Stepwise edits to a nanobody against a twin-arginine translocation signal domain-containing protein

The target was a twin-arginine translocation signal domain-containing protein from Halogeometricum borinquense.

Target sequence: MKRRTFITGAVGVGVIAVGGTSAAYVFDQSKENSKEKVAKDVPESVEEVKPLAEAFHKRISPHFDDVRVFISRDGEIIMEYATNTKSQSALNTEFSQIAAEYADVAADYKPTTLSMVTGPVQGIVPVSSLKAYLRDDINKKAFLQTIQVTDVERNNNR

Starting nanobody (numbered sequentially along the chain): QVQLQESGGGLVQAGGSLRLSCAASGTISFLDPMGWYRQAPGKEREFVATILLNTIPKYADSVKGRFTISRDNAKNTVYLQMNSLKPEDTAVYYCAVRGARARRFQYWGQGTQVTVSS

A model of the two together, with the target as the first chain:
Amino acid sequence: MKRRTFITGAVGVGVIAVGGTSAAYVFDQSKENSKEKVAKDVPESVEEVKPLAEAFHKRISPHFDDVRVFISRDGEIIMEYATNTKSQSALNTEFSQIAAEYADVAADYKPTTLSMVTGPVQGIVPVSSLKAYLRDDINKKAFLQTIQVTDVERNNNR
Amino acid sequence: QVQLQESGGGLVQAGGSLRLSCAASGTISFLDPMGWYRQAPGKEREFVATILLNTIPKYADSVKGRFTISRDNAKNTVYLQMNSLKPEDTAVYYCAVRGARARRFQYWGQGTQVTVSS
């Protein structure tokens, strides 16, 4: 199988199984990585993020279709899901709603960047703005306005 | 199934401008990237520009600064504003659509001729 690194910056060395398409793979995958077992090859940056990623997955997965949550080698969280929105405006509102839920969960953990990926589009919640919001340095409106909407890099024969 | 119809091609002098349009019909999503490719005689089809949503364009280096892609998702229509045209821009221009989860562009129009005379 050729690695499917194009869906996320999750492609890196050694943390996530090839393909990056496995929903909740990092959390459920490791039969060797059961809740009491820690894989020795998992970088500390990923281990530090696992509690947040699991809490976020639990919070968000009942509300969206095809939810998969990954952790990149740099310890960033990627949520891959299928949007049911029909316009860019509705998608932006949805990203804001997910980001708000993420911020609520992240208040209890070490925060990291979240990427919300649906098809070729990603919305990025930068850790810098998340931290500023959690510290009350900026309000919720200002925080949500920092979401960056960009193209997910995709491998193709074009 | 997606059907694509280009319009706006023609003959123009070097330095001039043209605006291409492509209307898409059928099963298309606002998440489906749309784009423009071109093929000059005896050459392979080459990338010109793509747009995701109506806010995320990409351009081939040869057209950056001269061409602008835009999209109206309500009309499922993509546009290519071509300014400062050069004889090297002479080609058949094709509109293309890629499914949101597809790896490559799957649907193509029949093309519209752009001819730039010196």

All structures and binding changes were computational predictions, not measurements.

Step 1. The T55L variant was predicted to bind more weakly than the starting design, the first incumbent. In CDR2, Thr55 had hydrogen-bonded to Gln88 on a target helix. Leucine has no hydroxyl to offer, which may explain why the variant could not be placed reliably.

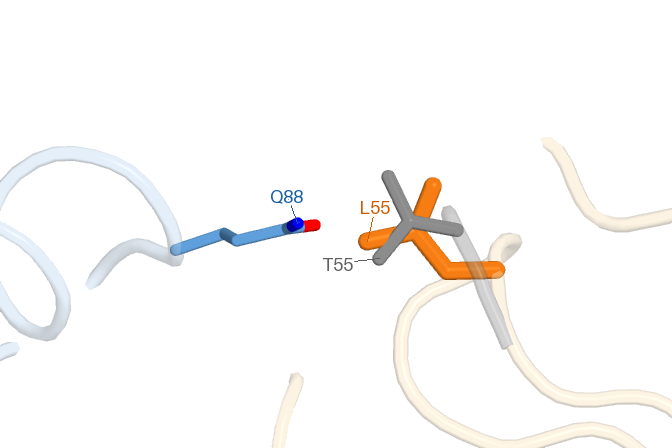
T55L near target Gln88, with the old side chain gray, the new one orange and target residues blue. In every panel, a dashed line is a polar contact in that particular model; a bond that most other predictions lack is treated as absent in the text.

Step 2. Against the incumbent, the L52F/R98K/R101G variant was probably the weaker binder. Leu52 of CDR2 had rested against target Pro120, Val121 and Asp151, while CDR3 residues Arg98 and Arg101 only grazed the target. No dependable complex emerged. The larger phenylalanine may have crowded the site, but its effect was not isolated.

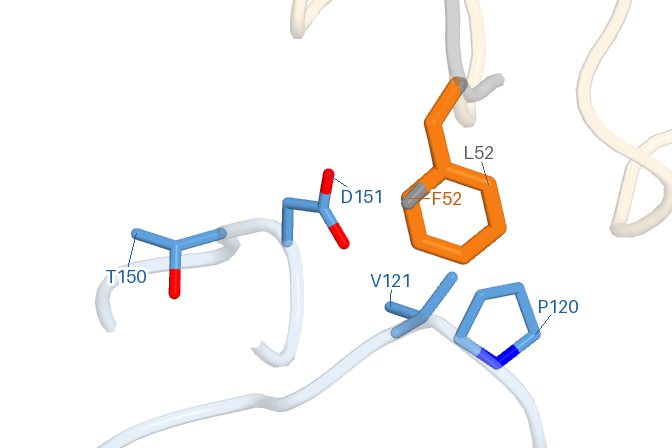
L52F laid onto the earlier pose, beside target Pro120, Val121, Thr150 and Asp151.

Step 3. Together, P33W, I56K and A100E weakened predicted affinity. The binder's Pro33 (CDR1) and Ala100 (CDR3) had contacted target Pro120, and its Ile56 (CDR2) had met target Val149 and Thr150. The variant's placement was uncertain, perhaps because these nonpolar contacts tolerated bulk or charge poorly.

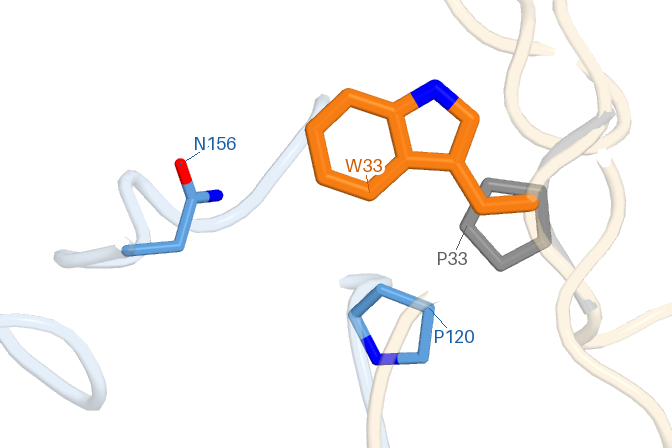
P33W laid onto the earlier pose, beside target Pro120 and Asn156.

Step 4. The model suggested that N54E, K58N and R101G left affinity far higher than before. In CDR2, Glu54 made a backbone hydrogen bond to target Gln88, which Asn54 had only brushed. Asn58 gave up the lysine's salt bridge to target Asp151 and lightly touched target Asn157, while Gly101 made no steady contact.

The pose shifted: binder Leu31, Phe47 and Leu52 gained target Pro120, Asn157 and Thr150, respectively. Binder Leu52 and Ala100 left Pro120, and Ile56 left Thr150. The new arrangement may have fitted better, although no single edit could be credited. This variant became the incumbent.

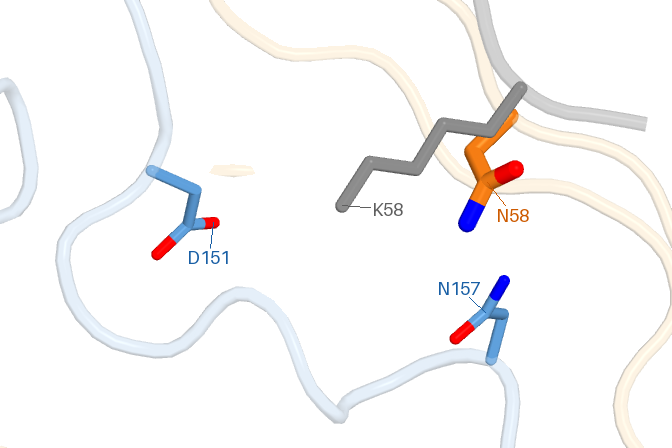
K58N with target Asp151 and Asn157.

Step 5. The T55R variant was predicted to bind less tightly than the new incumbent. Thr55 had both hydrogen-bonded to and leaned against target Gln88, whereas arginine scarcely reached it. Arginine can donate hydrogen bonds, but its length presumably suited this close contact poorly.

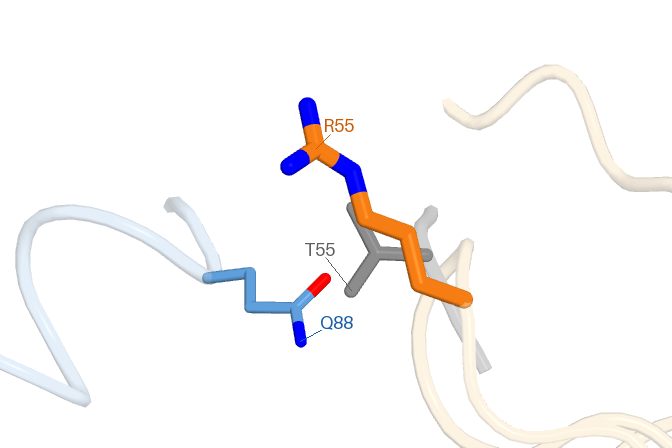
T55R with target Gln88.

Step 6. Relative to the incumbent, L52Q was probably a much weaker binder. Leu52 had lain against target Val121, Thr150 and Asp151, and with glutamine no convincing pose was found. A polar amide was likely a poor substitute for hydrophobic contact with these strand residues.

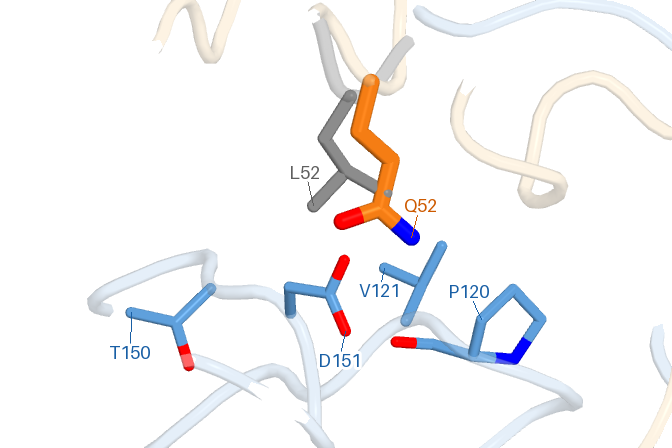
L52Q laid onto the earlier pose, beside target Pro120, Val121, Thr150 and Asp151.

Step 7. T55L, now made in the current incumbent, weakened predicted affinity. Leucine kept contact with target Gln88 but lost the hydrogen bond, and binder Phe30 parted from target Leu91. As with arginine, proximity to Gln88 apparently could not replace threonine's bond.

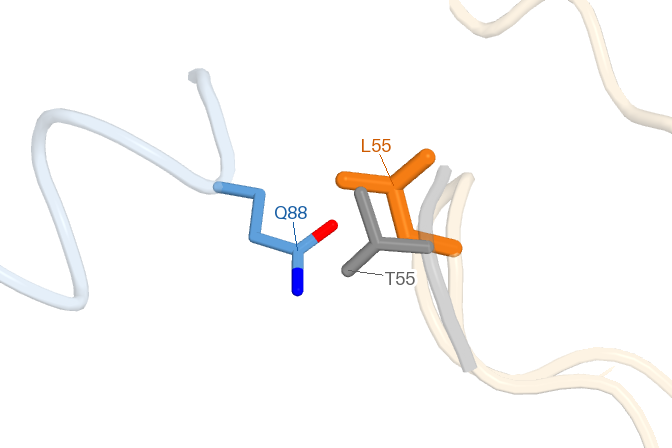
T55L with target Gln88.

Step 8. With N58K, G101N and R103G, modelled affinity was lower than before. Lys58 restored the salt bridge to target Asp151, and Asn101 grazed target Gly119. In CDR3, however, Gly103 lacked the arginine's salt bridge to target Glu153, and neighbouring binder contacts rearranged. The regained charge pair was evidently insufficient to offset the other changes.

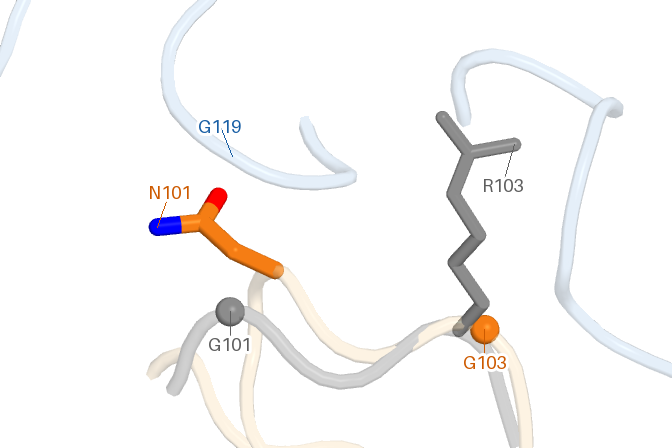
R103G and G101N with target Gly119, the old binder laid onto the new pose.

Step 9. R103G alone was predicted to bind far more weakly than the incumbent. Arg103 had lain along target Glu153 and paired with its charge, while glycine only skimmed Glu153 and Asn156. Binder Leu31 and Leu52 also lost target Val121 and Thr150, respectively. The long, positive side chain appeared to anchor CDR3.

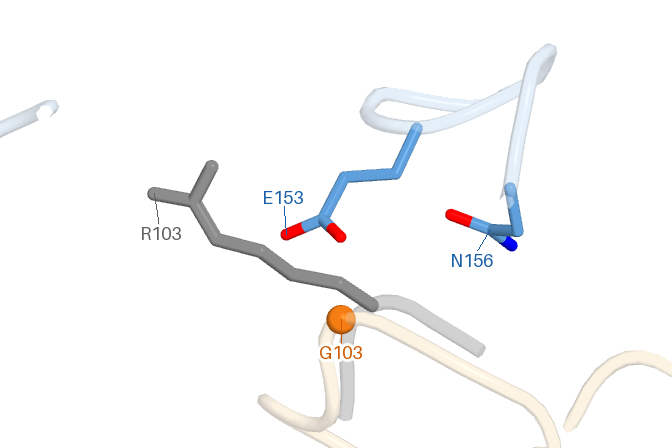
R103G with target Glu153 and Asn156.

Step 10. Compared with the incumbent, P33T was probably the weaker binder. Threonine did not maintain the contact between Pro33 and target Pro120. Binder Leu31 also left Pro120, and the salt bridge from binder Arg98 to target Asp151 disappeared. Proline's rigid ring may have both supplied nonpolar contact and positioned its neighbours.

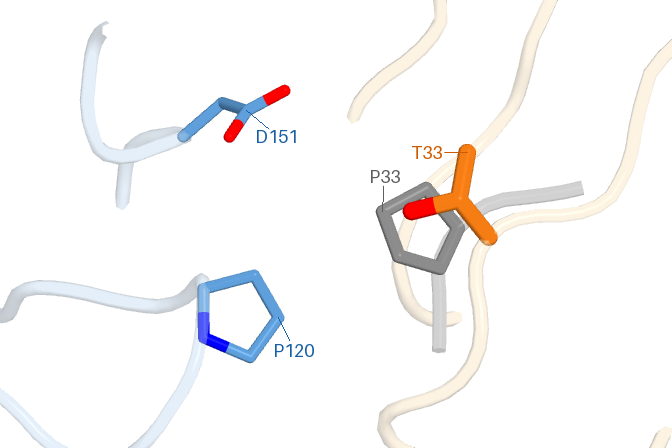
P33T with target Pro120 and Asp151.

Step 11. L53V greatly weakened predicted affinity. Leu53 of CDR2 had spanned target Gln88 and Val121, and the variant had no trustworthy pose. Valine is also hydrophobic but is shorter and branches nearer the backbone, so reach and shape seemed to matter here.

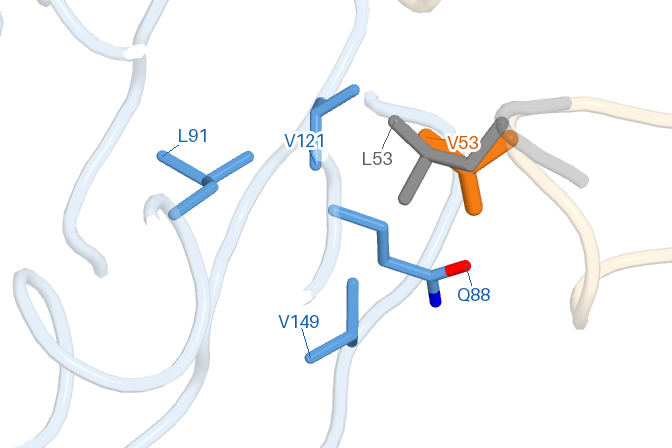
L53V laid out with target Gln88, Leu91, Val121 and Val149.

Step 12. The model suggested that N58H left affinity far lower than before. Where Asn58 had only brushed target Asn157, histidine lay against target Arg154 and hydrogen-bonded to it. Meanwhile, binder Phe30, Leu31 and Leu52 lost target Leu91, Val121 and Thr150, respectively. The new bond may have come at the expense of the wider hydrophobic fit.

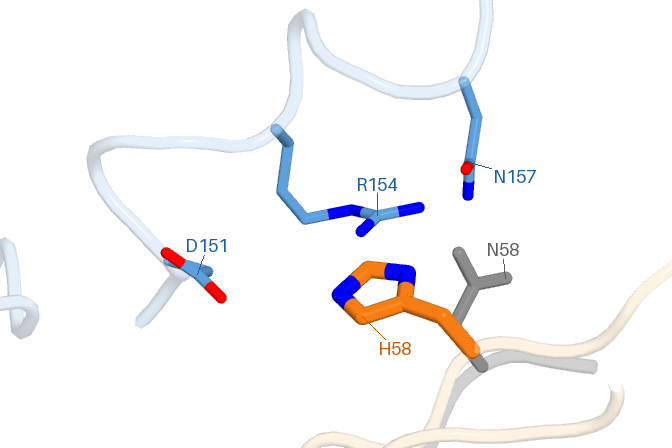
N58H with target Asp151, Arg154 and Asn157.

Step 13. The A102G variant was predicted to bind more weakly than the incumbent. Ala102 of CDR3 had made only marginal contact with target Glu153, and glycine made none consistently. So small a change hardly explained the result, although glycine may have loosened the loop beside binder Arg103.

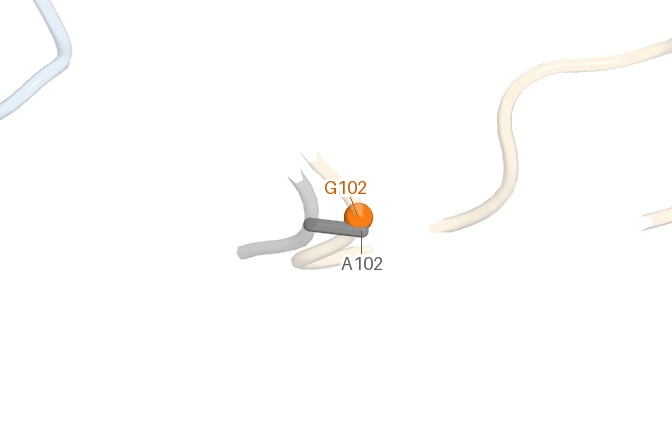
A102G, with no target residue close enough to be drawn.

Step 14. Against the incumbent, I56V was probably the stronger binder. Valine, one carbon smaller, retained isoleucine's contact with target Val149, while binder Leu31 lost target Val121. These contacts did not account for the gain. The edit was carried forward into the new incumbent.

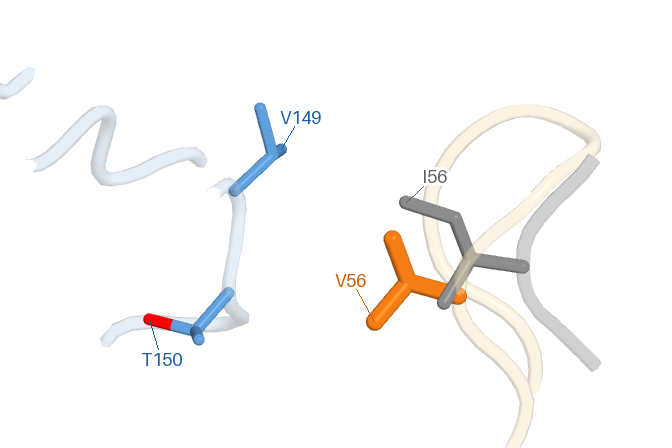
I56V with target Val149 and Thr150.

Step 15. Combined, L31D, T55P and R98T sharply weakened predicted affinity. The edits put a charge where Leu31 had met target Pro120, removed the hydroxyl from Thr55, which had bonded to target Gln88, and eliminated the Arg98 salt bridge to target Asp151. The complex could not be modelled with confidence, and any of these changes might have contributed.

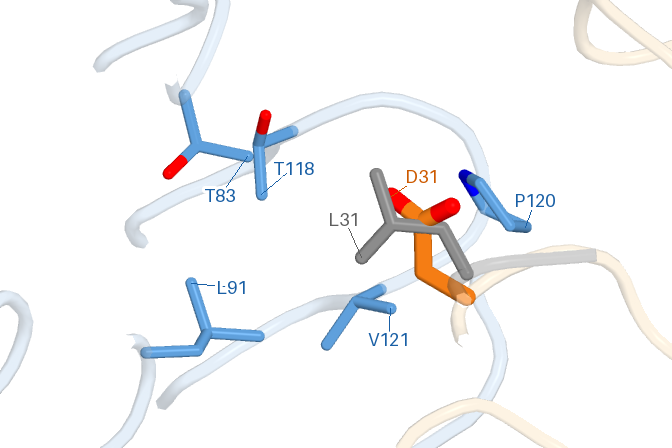
L31D laid onto the earlier pose, near target Leu91, Pro120 and Val121.

Step 16. Modelled affinity with R98I was far lower than before. Arg98 had formed a salt bridge with target Asp151 and rested against target Glu153. The isoleucine variant found no reliable pose, plausibly because a short, uncharged side chain could not complement this acidic patch.

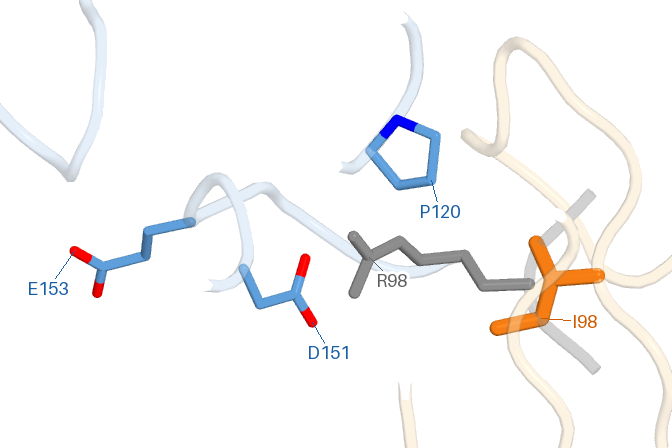
R98I with target Pro120, Asp151 and Glu153.

The best design was the incumbent from step 14, carrying N54E, I56V, K58N and R101G. It was predicted to bind far better than the start, with moderate confidence in its interface.

Final sequence: QVQLQESGGGLVQAGGSLRLSCAASGTISFLDPMGWYRQAPGKEREFVATILLETVPNYADSVKGRFTISRDNAKNTVYLQMNSLKPEDTAVYYCAVRGAGARRFQYWGQGTQVTVSS

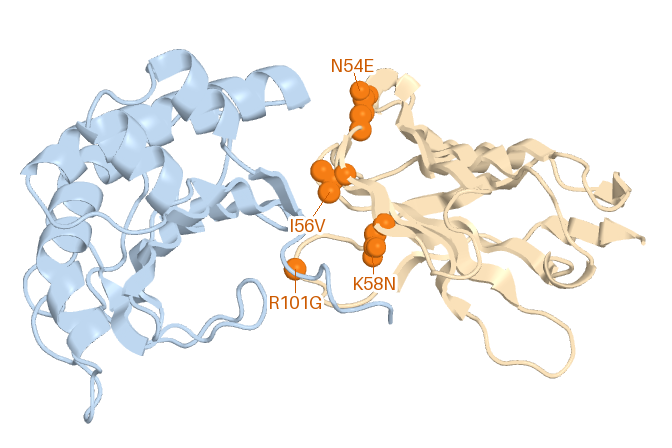
The final complex, with the target pale blue, the binder pale orange and side chains differing from the start as orange spheres.

Overall, the predictions favored a hydrophobic core flanked by specific polar contacts. Binder Leu52 and Leu53 covered target Val121 and its surroundings, Pro33 and Leu31 met target Pro120, and compact Val56 suited target Val149. Binder Phe30 lay along target residues 85 to 88 and Leu91, and framework Tyr37 and Phe47 engaged target Asn157 and Arg158, although these three were never edited.

At target Gln88, the predictions favored the short hydroxyl side chain of binder Thr55, accompanied by the backbone hydrogen bond from Glu54. The acidic target residues Asp151 and Glu153 were best served by binder arginines at 98 and 103. Changes to avoid were a polar amide at binder position 52, a shorter side chain at 53, threonine at 33, leucine or arginine at 55, histidine at 58, glycine at 102, and loss of either anchoring arginine.